# Minibinder mutations against a P-II family nitrogen regulator

Target, a P-II family nitrogen regulator from a Myxococcales bacterium: MVMLVCILKDYRKVEEVLLALVEQGVTGATVVEGRGMGQILGSEVPIFAGMRGLFPGSASDSHVVVSVMEATAARACVDLIDRIAGPLSQPGTGIAFTVPLGRVVGLKPPIE

Starting binder: MFEEIAKLFKEVAPGASPEIQKGLRRFLRNLKRYIDEGTMNAIKARVHRIRLELLMDDLVAEGVLDEKGVKKFEAQIKALEELEKELREKEAQ

Modelled complex:
């Protein structure tokens, strides 16, 4: 079992990623909204105050998708995410990775 | 479209690993559901095109798919790309 983590800058890609996860049989995912380091520095560090017009306010610019699944399913999902939202190697797109898990409770069976 | 993809998958599935066979079945089930329910849209078409590209790459990597098989997959990938474009234009109106 692994935890798949996907951090995206483009909120328009989140729907496509969630659809792809469901079509791979994933039974659930959580999306967490946040702010990236670049947005925080642009809005809250005085040395950047003269550039305030280039960094819009406190709106979320980071979207974290978290889901728990079998390692083999996660590999397919990472490949899909890289194609859907990426290539993730491009600056400003995002990152996807997996974290191995120990004991898991509360996971629903995969969808066929 | 569906019948052509289903026929192609029937030809290649016996030589594929169990994991890829599962991917092929899920693809067909989801595609048929969207068509039958009338819920196909540009996002679904795009996701299906990308899934088909990755399934083809996996089949090539396993040695299941020869050059003729690749051309058949590419034809269906192109058909999904055209469907995506058509739906995107319709949805923008």
């Amino acid at each position: 079992m692994v935890m798949l983590v996907c951090i995206l800058k483009d909120y328009r890609k989140v729907e496509e990623v969630l659809l792809a996860l469901v079509e791979q049989g994933v039974t659930g995912a959580t999306v967490v909204e946040g702010r990236g380091m670049g947005q925080i520095l642009g809005s809250e560090v005085p040395i950047f105050a003269g550039m305030r017009g280039l960094f819009p306010g406190s709106a979320s610019d980071s979207h974290v998708v978290v889901s728990v699944m079998e390692a083999t399913a996660a590999r397919a999902c990472v490949d899909l995410i890289d194609r859907i939202a990426g290539p993730l190697s491009q600056p400003g797109t995002g990152i996807a990775f997996t974290v191995p898990l120990g004991r898991v409770v509360g996971l629903k069976p995969p969808i066929e | 479209m569906f019948e052509e993809i289903a026929k192609l998958f029937k030809e290649v599935a016996p030589g594929a690993s169990p994991e890829i066979q599962k991917g092929l079945r899920r693809f067909l089930r989801n595609l048929k559901r969207y068509i039958d329910e009338g819920t196909m849209n540009a996002i679904k078409a795009r996701v299906h095109r990308i899934r088909l590209e990755l399934l083809m790459d996996d089949l090539v990597a396993e040695g299941v798919l020869d050059e003729k098989g690749v051309k058949k997959f590419e034809a269906q990938i192109k058909a999904l790309e055209e469907l995506e474009k058509e739906l995107r234009e319709k949805e923008a109106q």

Every structure and binding outcome here is a computational prediction, not a measurement.

## Design 1: aspartate in place of Tyr34

Problem: With the starting binder as the baseline, what does aspartate do here on helix 2?

Solution: Predicted affinity is lower, so the baseline stays. The binder's Tyr34 packs against the target's Glu23 and hydrogen-bonds to it. Aspartate gives up both interactions and sets one negative charge beside another, which probably causes repulsion.

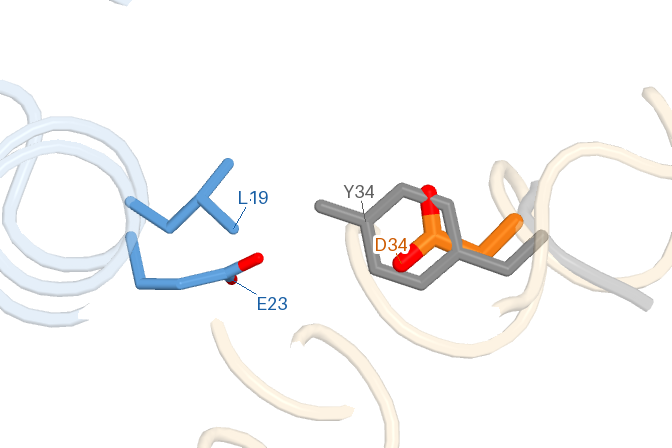
Aspartate in place of Tyr34 near the target's Leu19 and Glu23, with the old side chain gray, the new one orange and target residues blue. The close-ups each come from a single predicted structure, whose polar contacts are dashed; the discussion ignores those that don't recur across predictions.

## Design 2: arginine in place of Ile43 and Leu54, glutamate in place of Arg46

Problem: How do these charge changes along helix 3 fare?

Solution: They are predicted to be severely deleterious and are dropped. No reliable binding arrangement emerges. In the baseline, Ile43 rests on the target's Glu16, Arg46 forms a salt bridge with it, and Leu54 covers the target's Asp79, Leu80 and Arg83. Reversing the charge facing Glu16 is a plausible culprit, though no mutation is isolated.

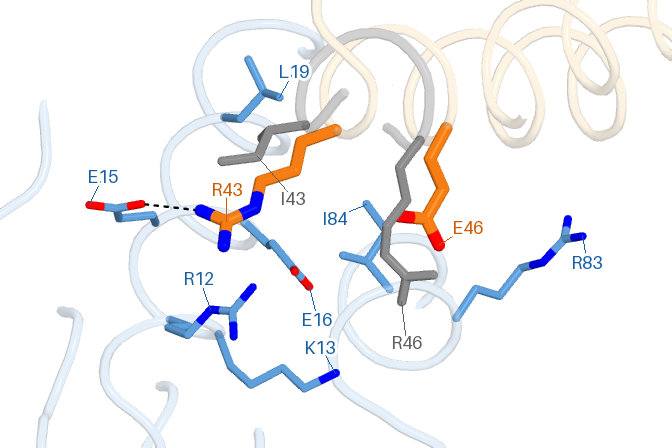
Arginine in place of Ile43 and glutamate in place of Arg46, near the target's Lys13, Glu16 and Ile84.

## Design 3: threonine in place of Arg51

Problem: What happens when this long, charged side chain on helix 3 becomes short and neutral?

Solution: The design greatly outperforms in silico and becomes the baseline. Arg51 packs against the target's Glu23 and Leu80 and pairs with Glu23's charge, whereas threonine only grazes Gln24 and Leu80. Losing contacts does not explain the gain; perhaps arginine is crowded here or costly to strip of water.

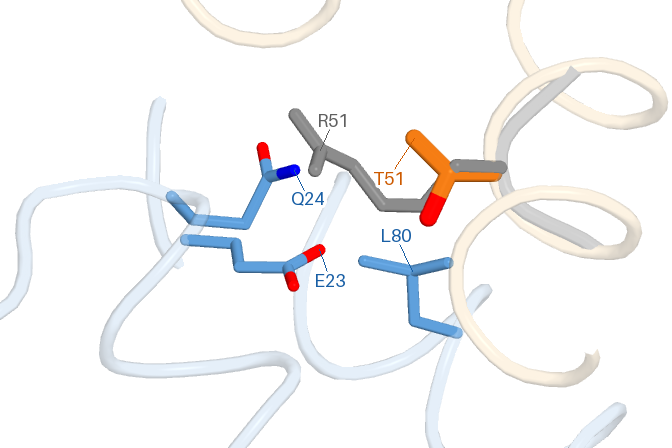
Threonine in place of Arg51, with the target's Glu23, Gln24 and Leu80.

## Design 4: methionine in place of Ile43, valine in place of Leu54

Problem: Do these hydrophobic exchanges on helix 3 matter?

Solution: Together they are predicted to be helpful, and both enter the baseline. Flexible methionine extends the packing from the target's Glu16 to Glu15. The smaller valine keeps leucine's partners, the target's Asp79, Leu80 and Arg83. Either mutation could be improving the fit.

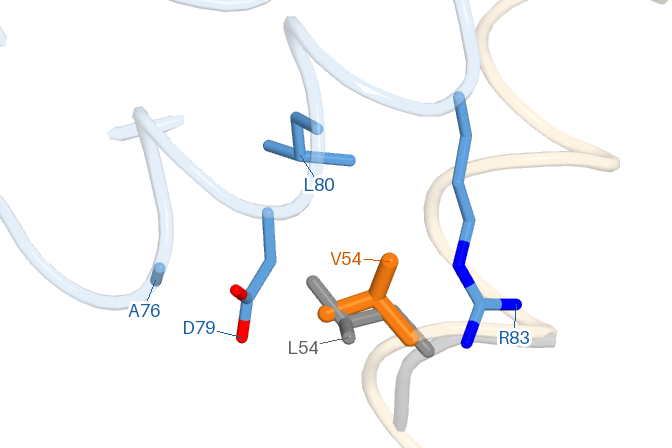
Valine in place of Leu54, with the target's Asp79, Leu80 and Arg83.

## Design 5: tyrosine in place of Glu19, glutamine in place of Arg26, threonine in place of Val54

Problem: How does this combination across helices 2 and 3 compare?

Solution: It underperforms in silico and is discarded. Tyrosine lies against the target's Arg75 and Ala76, whereas glutamate touches Thr72. Glutamine keeps arginine's hydrogen bond to the target's Gln24 backbone but loses the one to Ile111. Threonine hydrogen-bonds to the target's Arg83 but leaves Asp79. The losses may outweigh the gains, without any one mutation clearly responsible.

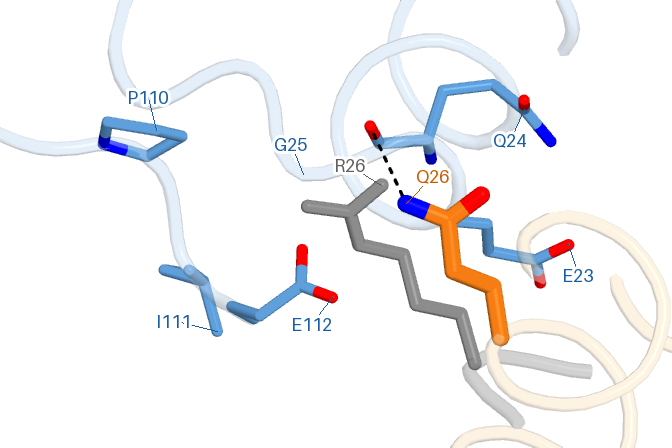
Glutamine in place of Arg26, with the target's Gln24, Gly25 and Ile111.

## Design 6: lysine in place of Met43, methionine in place of His48, glutamate in place of Asp57

Problem: What is the net effect of these helix 3 mutations?

Solution: They are predicted to be neutral, and the baseline stands. Lysine packs as methionine does and adds a salt bridge to the target's Glu15. Position 48 still only brushes the target's Glu23, and position 57 stays paired with Arg83. The new bridge may be offset elsewhere, since the binder's Asp58 loses its bridge to the target's Arg75.

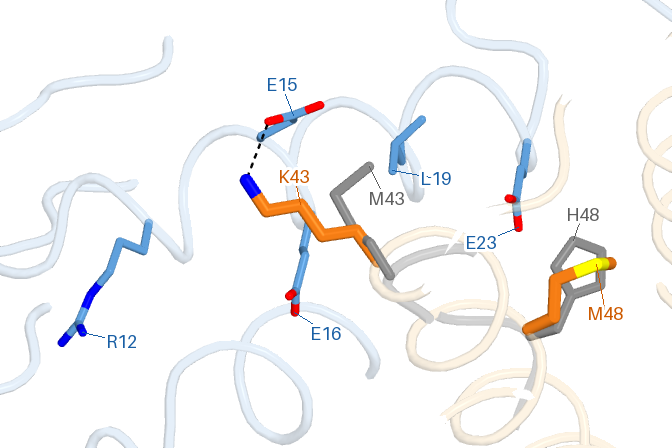
Lysine in place of Met43 and methionine in place of His48, with the target's Glu15, Glu16 and Glu23.

## Design 7: lysine in place of Arg26, histidine in place of Asn30, alanine in place of Val54

Problem: How does the binder respond to this set?

Solution: Predicted affinity is about the same, so none is kept. Lysine holds the target's Gln24 backbone but not Ile111. Histidine packs on the target's Glu23 without asparagine's backbone hydrogen bond, and alanine reaches only Arg83. The lost contacts appear dispensable in this combination.

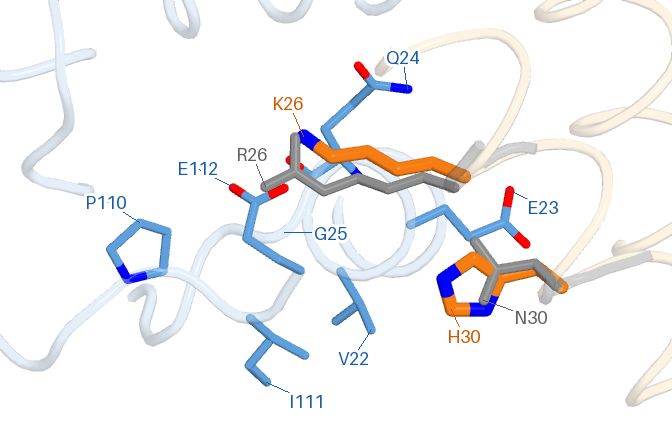
Lysine in place of Arg26 and histidine in place of Asn30, with the target's Glu23, Gln24 and Ile111.

## Design 8: arginine in place of Glu53

Problem: What follows from reversing this charge on helix 3?

Solution: The mutation is predicted to be harmful, and Glu53 stays. Its salt bridge to the target's Arg83 gives way to adjacent positive charges, and the binder's Val54 loses touch with Arg83 too. Repulsion is the likely cause.

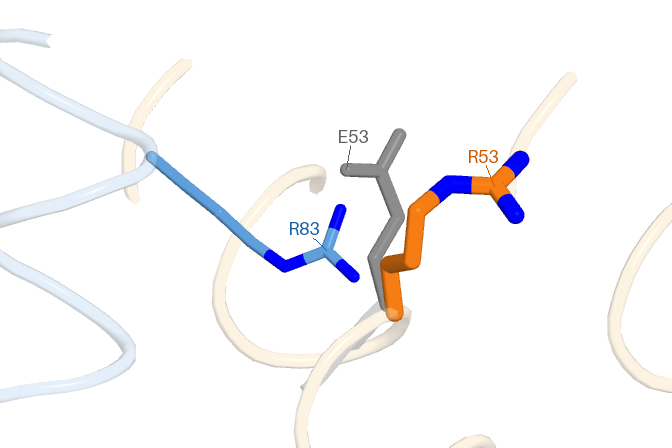
Arginine in place of Glu53, beside the target's Arg83.

## Design 9: lysine in place of Ala6

Problem: Does a positive charge here on helix 1 change anything?

Solution: It is predicted to be harmless but no improvement, so the baseline stays. Neither residue touches the target consistently, which probably explains the indifference.

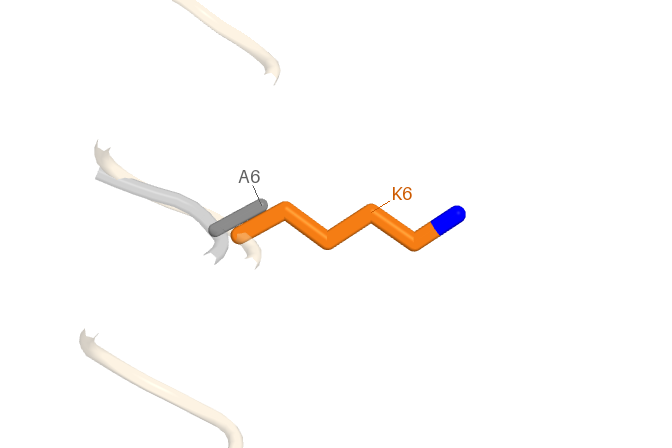
Lysine in place of Ala6, with no target residue close enough to draw.

## Design 10: threonine in place of Ile20

Problem: What does a more polar residue do here on helix 2?

Solution: The design performs like the baseline in silico and is not adopted. Although next to the binder's Glu19, this position makes no lasting contact with the target in either form.

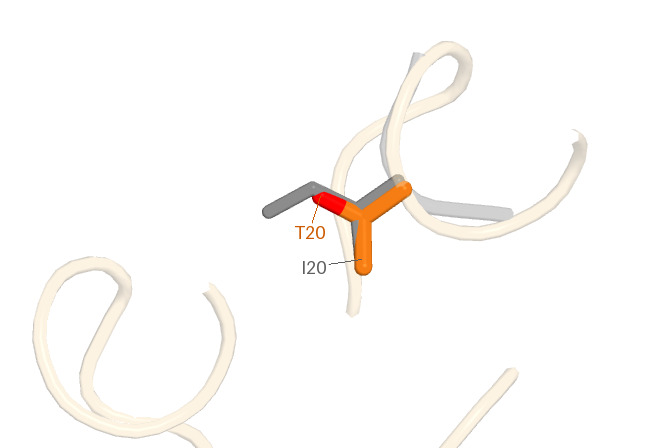
Threonine in place of Ile20, with no target residue near enough to show.

## Design 11: tyrosine in place of Glu19, arginine in place of Met43

Problem: How does an aromatic ring combine with an added positive charge?

Solution: Predicted affinity is much lower, and the baseline holds. Tyrosine keeps the contact with the target's Thr72 and hydrogen-bonds to Gln24, while arginine adds a salt bridge to Glu15. However, the binder's Arg26 and Asn30 lose hydrogen bonds to the target's Gln24 and Glu23 backbones, suggesting that helix 2 shifts. Tyr19 also appears in design 5, making it a suspect, but it is never tested alone.

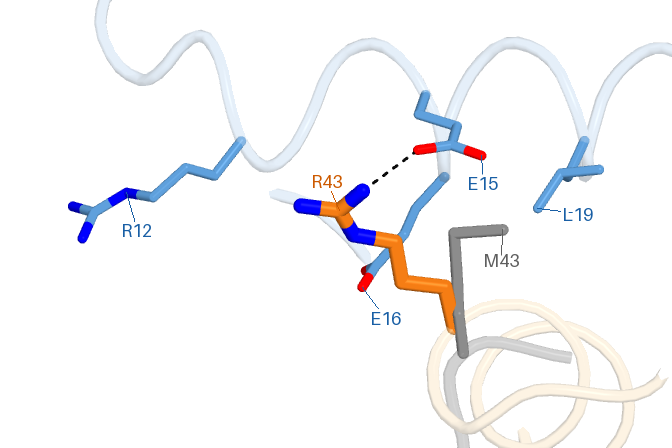
Arginine in place of Met43, with the target's Glu15, Glu16 and Leu19.

## Design 12: arginine in place of Asp58

Problem: What does charge reversal do at this position on helix 3?

Solution: It is predicted to be neutral and is not carried forward. Aspartate pairs with the target's Arg75 but sits near the negative Asp79. Arginine pairs with Asp79 instead and touches Ala76. Between oppositely charged neighbours, one salt bridge seems as good as the other.

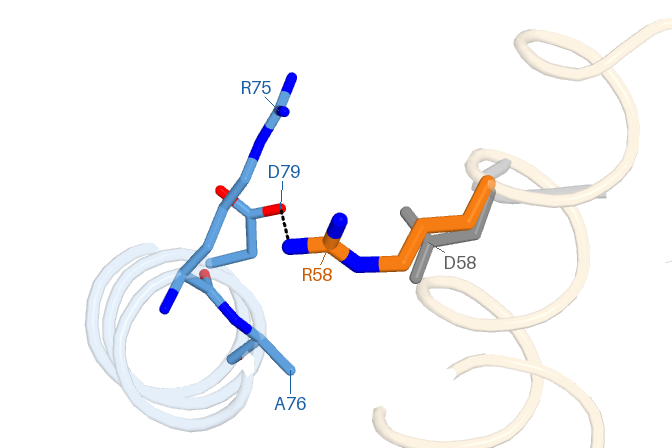
Arginine in place of Asp58, with the target's Arg75, Ala76 and Asp79.

## Design 13: isoleucine in place of Val54, glutamate in place of Asp58

Problem: What happens when each side chain gains a carbon?

Solution: The pair is predicted to be very harmful and is set aside. Isoleucine touches the same target residues as valine. Glutamate loses the salt bridge to the target's Arg75 yet remains near Asp79. Uncompensated repulsion or crowding may contribute, but the contacts hardly account for so large a drop.

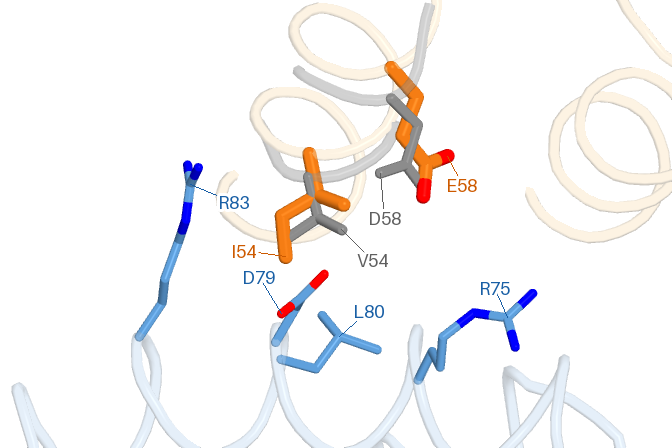
Isoleucine in place of Val54 and glutamate in place of Asp58, with the target's Arg75, Asp79, Leu80 and Arg83.

## Design 14: tyrosine in place of Arg29 and Asp58, serine in place of His48

Problem: What comes of replacing these residues with hydroxyl-bearing ones?

Solution: The set is predicted to be beneficial, and all of it joins the baseline. Tyr58 gives up aspartate's salt bridge and charge repulsion, lies across the target's Arg75, Ala76 and Asp79, and hydrogen-bonds to Asp79 and the Arg75 backbone. Tyr29 and Ser48 make no sustained contact, forgoing a hydrogen bond to the target's Glu112 backbone and a light touch on Glu23, respectively. An uncharged ring plausibly suits the mixed charges around position 58, though its contribution is not isolated.

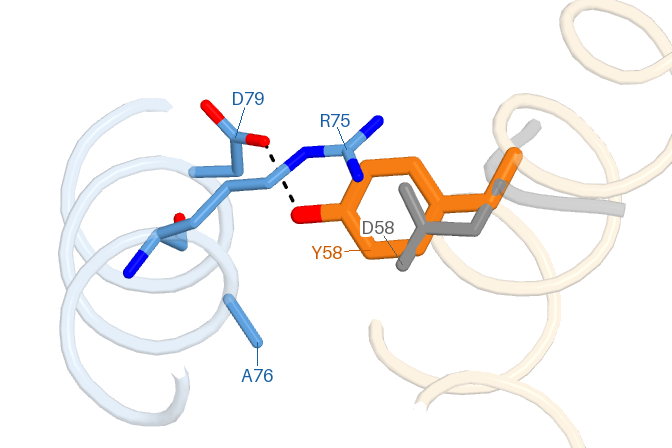
Tyrosine in place of Asp58, with the target's Arg75, Ala76 and Asp79.

## Design 15: leucine in place of Arg46, tyrosine in place of Val47

Problem: How do these neighbouring mutations on helix 3 fare?

Solution: The design underperforms badly in silico and is dropped. Its placement on the target is uncertain. Leucine cannot reproduce arginine's bonds to the target's Glu16 and Ile84 backbone, and tyrosine may be too large for valine's spot against Glu16, Leu19 and Ala20. Either could be responsible.

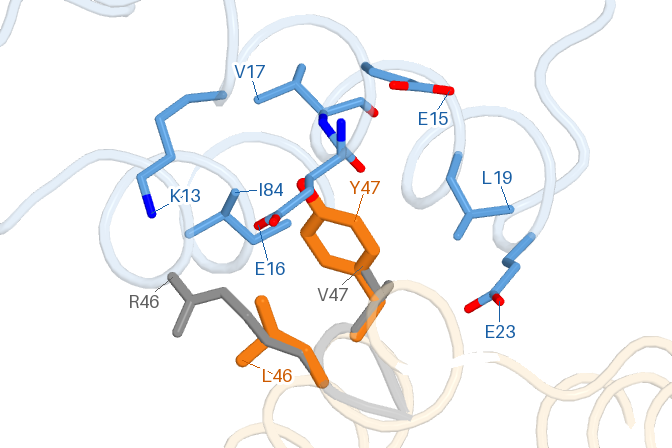
Leucine in place of Arg46 and tyrosine in place of Val47, overlaid on the baseline's pose near the target's Glu16, Leu19 and Ile84.

## Design 16: isoleucine in place of Lys22

Problem: Does a hydrophobic residue matter here on helix 2?

Solution: Predicted affinity is essentially unchanged, and Lys22 stays. Neither side chain engages the target steadily. The binder's Tyr58 loses its hydrogen bond to the target's Arg75 backbone, apparently at little cost.

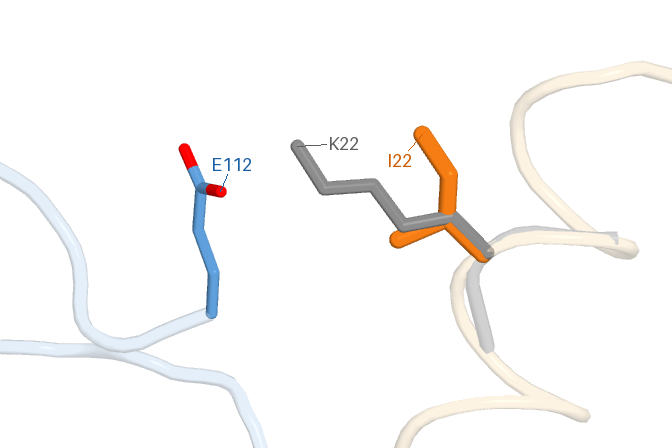
Isoleucine in place of Lys22, with the target's Glu112.

## Design 17: aspartate in place of Glu19

Problem: What does shortening this acidic side chain do?

Solution: The mutation is predicted to be harmless, without earning a place in the baseline. Glutamate rests on the target's Thr72, which aspartate scarcely reaches, so that contact probably contributes little.

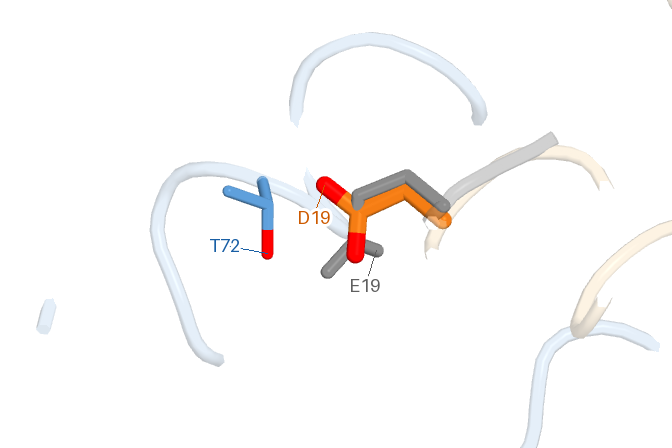
Aspartate in place of Glu19, near the target's Thr72.

## Design 18: leucine in place of Arg46

Problem: What does this mutation from design 15 do alone?

Solution: It is predicted to be strongly deleterious, so Arg46 stays. The model finds no convincing complex. Arginine's salt bridge to the target's Glu16 and hydrogen bond to the Ile84 backbone seem to anchor the binder, despite the positive Lys13 nearby. Losing Arg46 could also explain designs 2 and 15, leaving their other mutations unjudged.

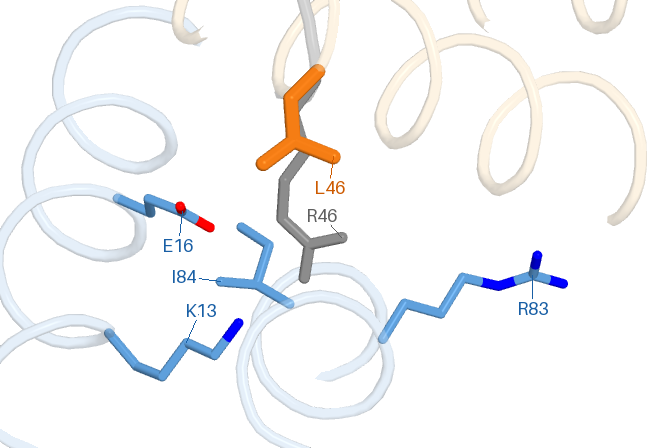
Leucine in place of Arg46, overlaid on the baseline's pose with the target's Lys13, Glu16 and Ile84.

## Design 19: alanine in place of Asn30, valine in place of Tyr34

Problem: What happens with smaller, nonpolar residues at these helix 2 positions?

Solution: Predicted affinity is far lower, and the baseline remains. The binder cannot be placed with confidence. Both original residues pack on the target's Glu23, with Asn30 hydrogen-bonding to its backbone and Tyr34 to its side chain. Neither new side chain can make such bonds. Designs 1 and 7 suggest that Tyr34 is the greater loss.

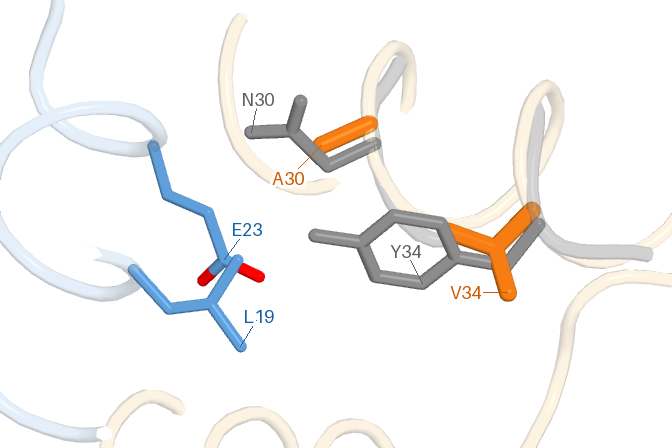
Alanine in place of Asn30 and valine in place of Tyr34, overlaid on the baseline's pose with the target's Leu19 and Glu23.

## The final design

Design 14 is the best overall and far outperforms the starting binder in silico, with a confidently predicted interface. It carries Tyr29, Met43, Ser48, Thr51, Val54 and Tyr58.

Final binder: MFEEIAKLFKEVAPGASPEIQKGLRRFLYNLKRYIDEGTMNAMKARVSRITLEVLMDYLVAEGVLDEKGVKKFEAQIKALEELEKELREKEAQ

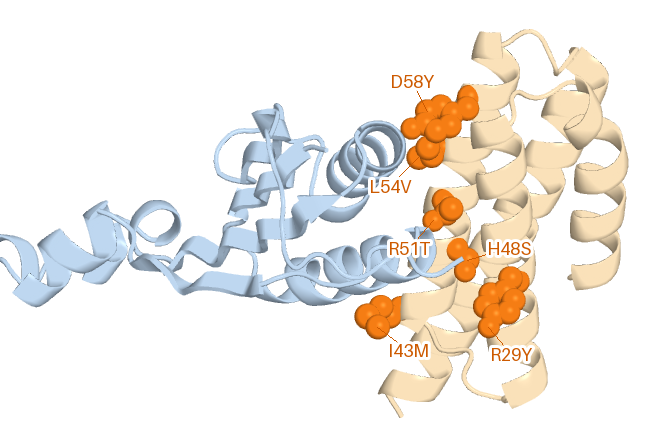
The final complex, with the target pale blue, the binder pale orange and side chains that differ from the start as orange spheres.

## What this target wants from a binder

On the binder's helix 3, the predictions favor arginine at 46, reaching the target's Glu16 and Ile84 backbone, and acidic residues at 53 and 57 facing Arg83. Between these polar contacts, the binder's Met43, Val47, Ile50 and Val54 supply hydrophobic packing. Threonine is strongly preferred to arginine at 51, and tyrosine at 58 looks suited to the target's Arg75 and Asp79, although it and Met43 and Val54 arrive only in combinations.

On helix 2, the predictions favor keeping Tyr34 against the target's Glu23. The binder's Arg26 and Asn30 add hydrogen bonds to the target's backbone but appear more replaceable.

The predictions argue against removing the binder's Arg46, placing an acid at 34 or placing arginine at 53. Less certainly, they disfavor tyrosine at 19 and isoleucine at 54 combined with glutamate at 58. An extra salt bridge is no guarantee of higher predicted affinity.